Designing a minibinder against an archaeal OB domain-containing protein

Target sequence: MTENSQLASKKVHVEKIVTGEYVESEGYGVLRVSDGSKISRVRILGTVVDRYVSNDGEYSSITLDDATETIRAKAFKKRADTLAKLEIGDIADVTGSVREYDGEIYINSFAVQKISDPNFELLRKVELSQQVELQSSEDKPEKLHEDVEALILKTISEVGSDGASLDDLTSVLNDLDYNDILEAVKSLLHKGDLYEPKRGVFKQV

Starting binder sequence: MRRSARERREEIEREVEAFEREFEEAFEGLLERLERAGVGDPRLIELLRVEYREILRHRLRIKLAALERQ

Every structure and binding outcome described here comes from computational prediction, not from measurement.

1. With the starting binder as the template (the best design so far), what does R53F+E54Q+R59Y do? Result: Computed binding goes down, and no reliable binding position emerges. The replacements remove the charges behind two salt bridges, binder R53 to target E196 and binder R59 to target E121, which may explain the loss.

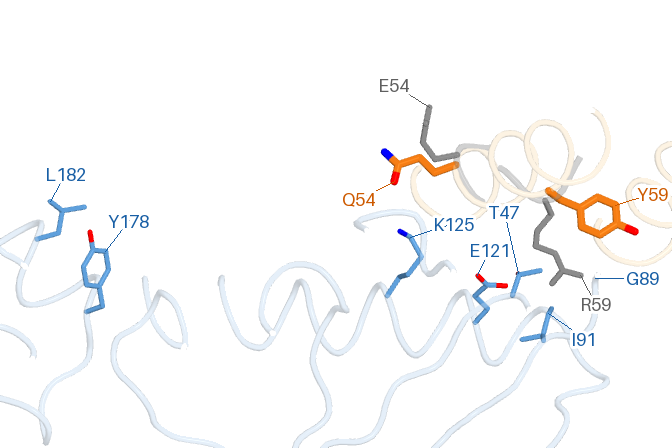
R59Y and E54Q near target I91, E121 and Y178, with old side chains gray, new ones orange and target residues blue. Each close-up shows one of several predicted models, with close polar atoms joined by dashes; the text follows the consensus of the predictions, so the two can differ.

2. How does F27W+R43K+R49H compare with the template? Result: Predicted affinity is far lower, and the binder cannot be placed with confidence. Binder F27 originally rests against target L122, where tryptophan may be too bulky. Any relief of the repulsion between binder R49 and target R199 fails to rescue the combination.

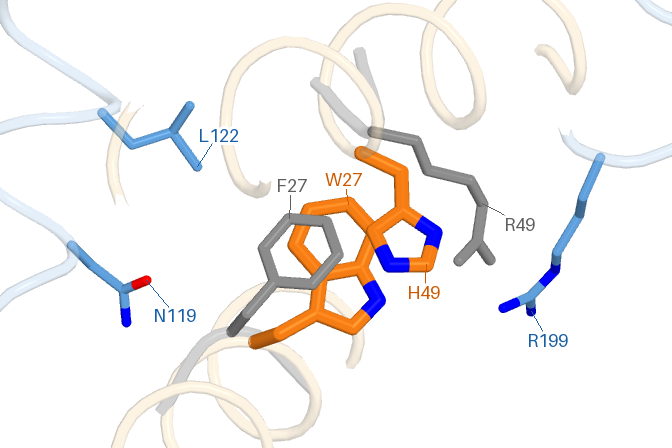
F27W and R49H, overlaid on the template's pose, near target N119, L122 and R199.

3. What follows from F23R+L30Y+V50A? Result: A large predicted loss, with no dependable model of the complex. In the template, binder F23 and L30 lie against target P118 and N119, respectively. A charged arginine may suit the nonpolar proline ring poorly, although that replacement is not tested alone.

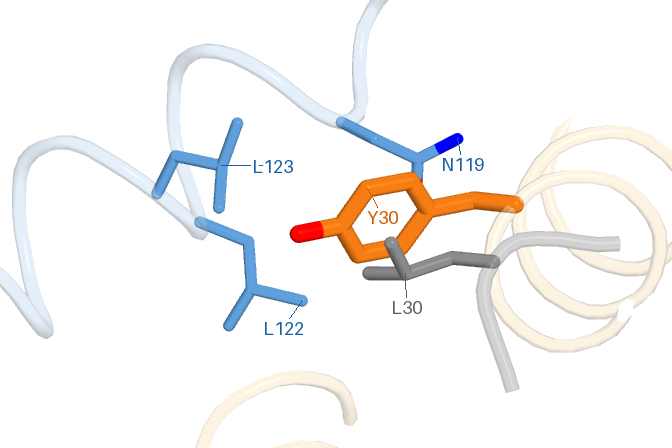
L30Y beside target N119, L122 and L123.

4. Does F23M+E46K+E54Y change the prediction? Result: Computed binding drops sharply, leaving the binder's position uncertain. The design gives up the aromatic ring on target P118 and the glutamate that hydrogen-bonds to target Y178. Either could matter, as could the charge reversal at binder position 46.

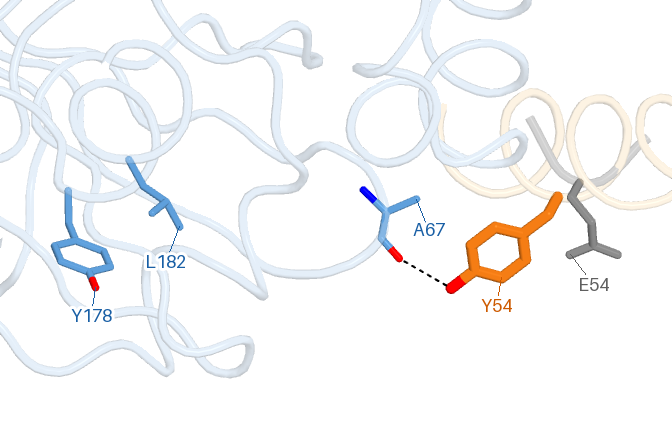
E54Y with target A67, Y178 and L182.

5. What is the effect of L30H+E51H+E54D? Result: Predicted affinity is much lower, and no convincing complex forms. Binder E51 originally makes salt bridges to target K125 and K186, which histidine cannot reproduce. A more polar side chain at 30 and a shorter one at 54 may also contribute.

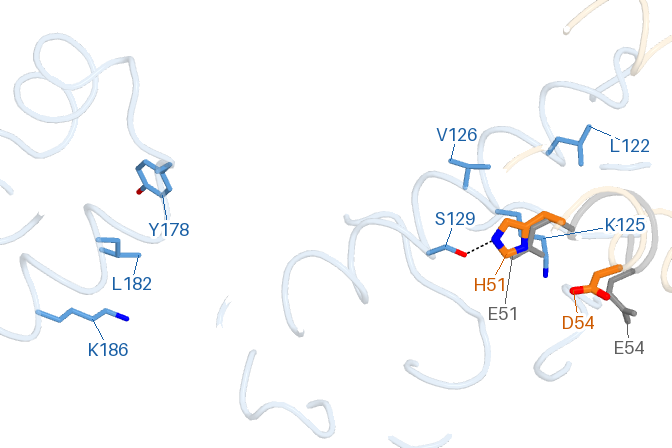
E51H and E54D among target K125, Y178, L182 and K186.

6. What happens with E46R alone? Result: Computed binding is about the same, so the template stays. Binder E46 only grazes the target, whereas arginine settles against target L189, and binder L47 gains contact with target V126. Added contacts evidently need not bring a predicted gain.

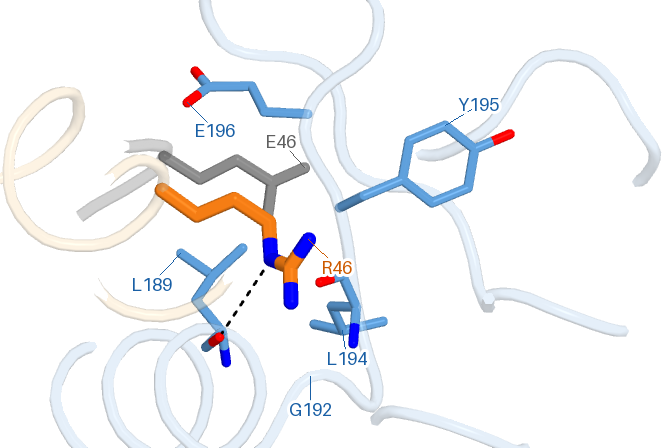
E46R near target L189, Y195 and E196.

7. How does E46P+E54H+R57E fare? Result: The predicted loss is large, and the docking is unreliable. Proline lacks a backbone amide hydrogen and may disturb the binder's second helix. Replacing binder E54 may also upset its contacts with target Y178 and L182.

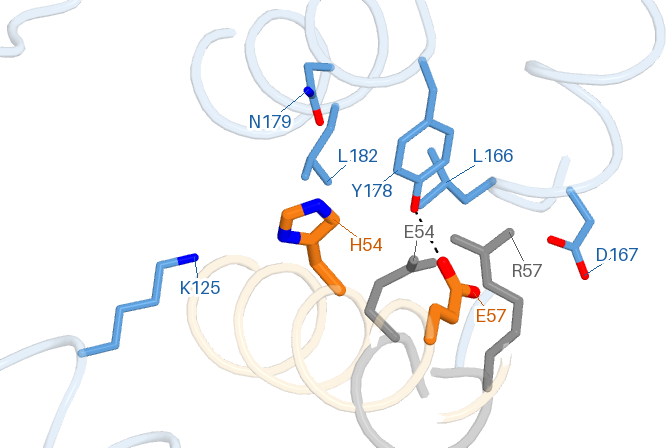
E54H and R57E near target K125, Y178 and L182.

8. What does F23Y+R33A+Y52H do? Result: Computed binding goes up, and this design becomes the template. Binder Y23 keeps a ring on target P118 and adds a hydrogen bond to target E121, while binder R57 gains one to target Y178. Binder A33 makes no lasting contact, and H52, like the tyrosine before it, only brushes target L122. The new hydrogen bonds plausibly help, but no single replacement can take the credit.

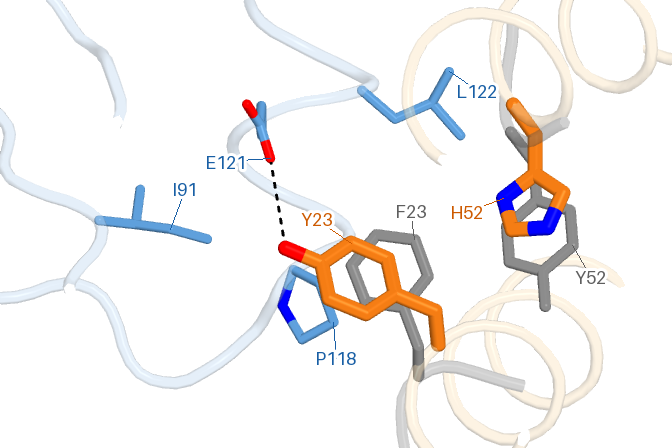
F23Y and Y52H with target P118, E121 and L122.

9. How does E46M+H52M+R57W compare with this template? Result: Predicted affinity is lower. Binder M52 now leans on target L122, but M46 loses the glutamate's contacts with target Y195 and E196, and W57 loses the hydrogen bond to target Y178. Elsewhere, binder V50 leaves target K186 and binder R53 loses its salt bridge to target E196. These losses appear to outweigh a new salt bridge from binder E54 to target K125.

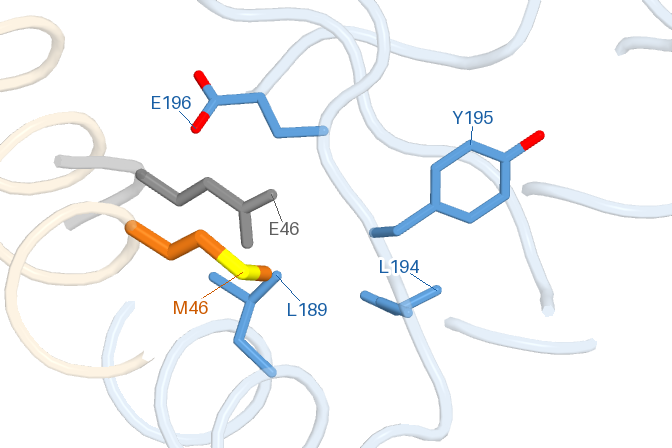
E46M beside target L189, Y195 and E196.

10. What comes of the single replacement E51N? Result: A predicted gain, carried forward into the template. Binder E51 pairs with target K125 and K186, whereas the shorter, neutral asparagine sits against target K125 and V126. Binder E54 now forms the salt bridge to K125, and binder E46 lets go of target Y195 and E196. The lysine may be better served from position 54, though the contacts alone do not settle this.

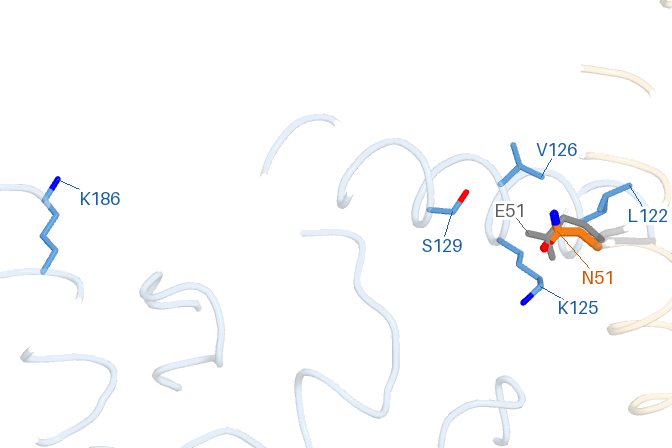
E51N among target K125, V126 and K186.

11. What if the same position changes again, with N51K? Result: Computed binding falls steeply. The lysine keeps contact with target V126 but not target K125, and the salt bridge from binder E54 to K125 disappears. A positive charge beside the target's lysine probably disrupts that pairing, and added packing of binder H58 against target D65 does not compensate.

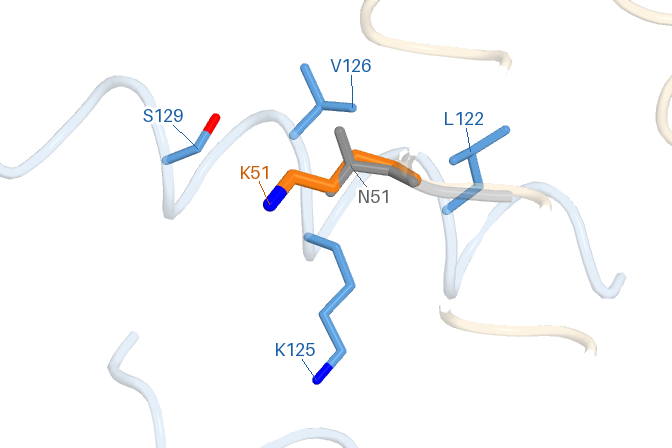
N51K with target L122, K125, V126 and S129.

12. Where does Y23W+H52T+R69V stand against the template? Result: Predicted affinity is far lower, with no trustworthy placement of the binder. In the template, binder Y23 covers target P118, binder H52 now meets target L122, and binder R69 skims target V49. A larger ring at 23 or a shorter, branched side chain at 52 could spoil the fit.

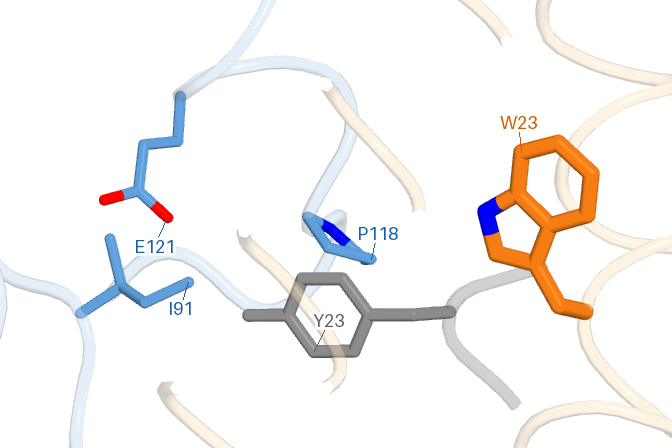
Y23W, overlaid on the template's pose, near target I91, P118 and E121.

13. How does the complex respond to R59L? Result: There is a large predicted loss. Binder R59 hydrogen-bonds to target T47 and the backbone of target G89, and lies along target I91. Leucine merely rests against T47. Since this replacement is made alone, it suggests that the site needs arginine's reach and hydrogen-bond donors.

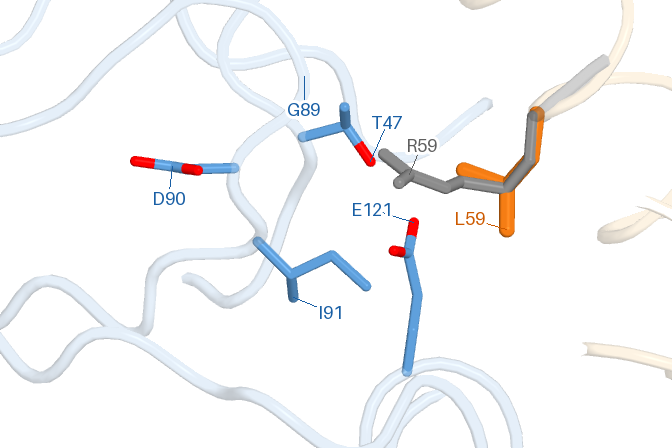
R59L among target T47, G89, I91 and E121.

14. What difference does I62L make? Result: Predicted affinity is higher, and the replacement joins the template. Binder L62 retains isoleucine's contacts with target T47 and V49 and also reaches target D65. The two side chains are the same size but branch differently, so the benefit probably comes from shape, perhaps aided by leucine's greater preference for helices.

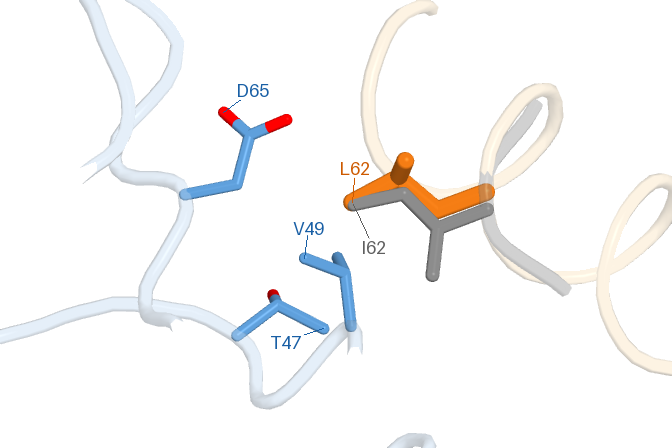
I62L beside target T47, V49 and D65.

15. What is the outcome of A66L? Result: Computed binding is essentially unchanged, and the template keeps alanine. Binder A66 scarcely reaches target I88, while leucine contacts both target V49 and I88, and binder N51 gains a hydrogen bond to target K125. The contacts do not explain why no predicted gain follows.

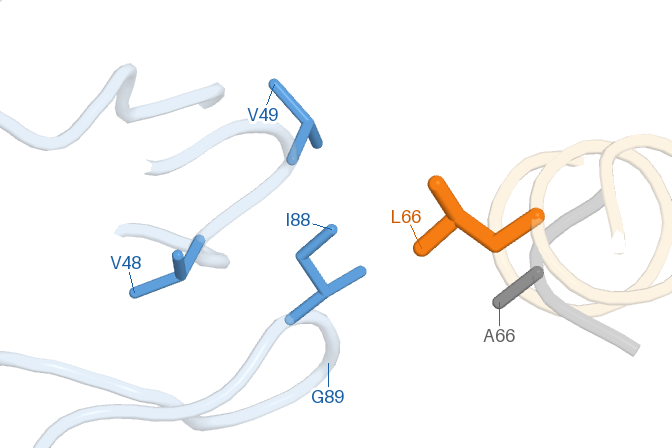
A66L near target V49, I88 and G89.

16. Does L44R alter computed binding? Result: It stays about level, and the replacement is not kept. Neither leucine nor arginine at binder position 44 touches the target consistently, which probably explains why such different chemistry is tolerated.

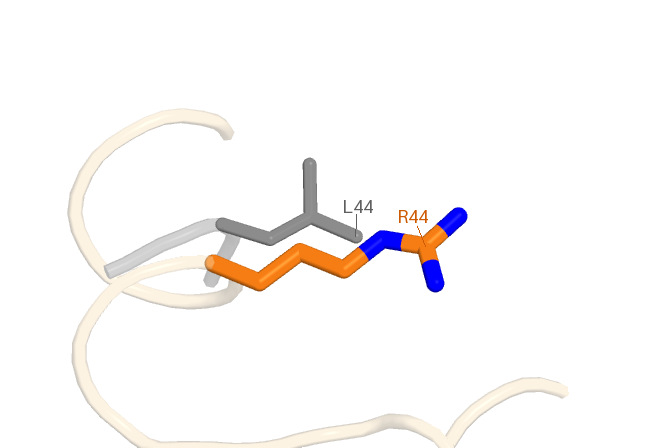
L44R, with no target residue close enough to be drawn.

17. How does the design with L47Y fare? Result: Computed binding goes down. Binder L47 nestles against target V126 and Q130, whereas tyrosine keeps V126 and trades Q130 for a hydrogen bond to target S129. The binder also shifts, and its H52 loses contact with target L122. The larger ring seems to gain its hydrogen bond at the expense of the wider fit.

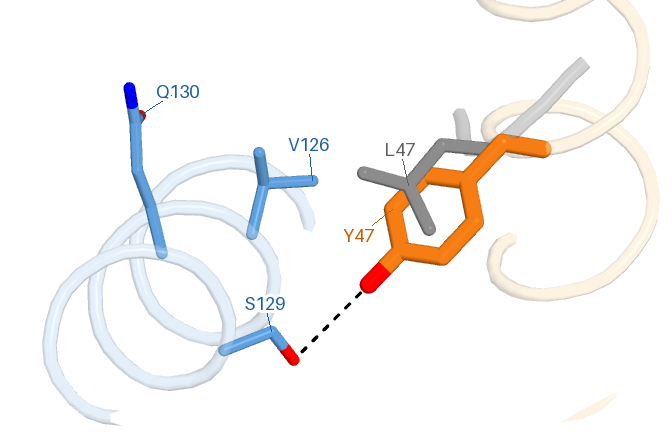
L47Y with target V126, S129 and Q130.

The best overall is design 14, which carries F23Y+R33A+E51N+Y52H+I62L. Its predicted affinity is far higher than the starting binder's, and its interface is modelled with confidence.

Final binder sequence: MRRSARERREEIEREVEAFEREYEEAFEGLLEALERAGVGDPRLIELLRVNHREILRHRLRLKLAALERQ

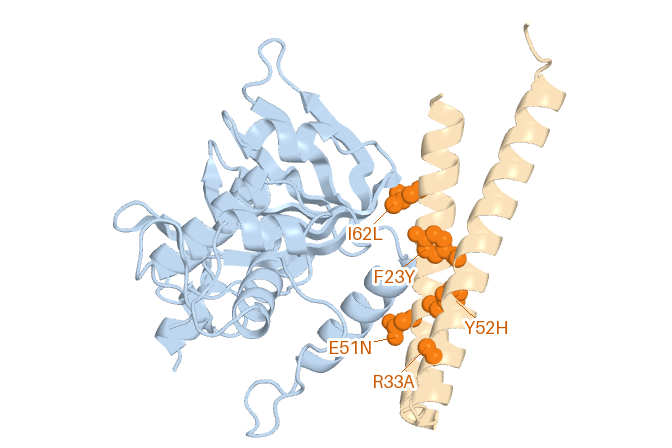
The whole final complex, with the target pale blue, the binder pale orange and the side chains that differ from the start as orange spheres.

The predictions favor a binder that wraps mostly nonpolar side chains around the target's helical stretch from P118 to Q130. On the binder's first helix, aromatic Y23 and small A26 cover target P118, F27 meets target L122, and L30 meets target N119. On its second helix, L48, H52 and I55 also surround target L122, while leucine suits position 47, against target V126 and Q130, better than tyrosine does.

Beside target K125, the favored arrangement is a small, neutral asparagine at binder position 51, with binder E54 supplying the negative charge. Toward the target's strands, the predictions favor arginine at binder position 59, which in the final model hydrogen-bonds to target T47 and G89 and pairs with target E121. They also favor leucine at binder position 62, against target T47, V49 and D65, with binder H58 hydrogen-bonding to that aspartate.

The clearest things to avoid in the binder are lysine at 51, leucine at 59 and tyrosine at 47. Tryptophan at 23 or 27 and proline within the second helix are also suspect, though they appear only in combinations. Replacements made alone at the peripheral positions 44, 46 and 66 leave computed binding about the same, even when they add contacts.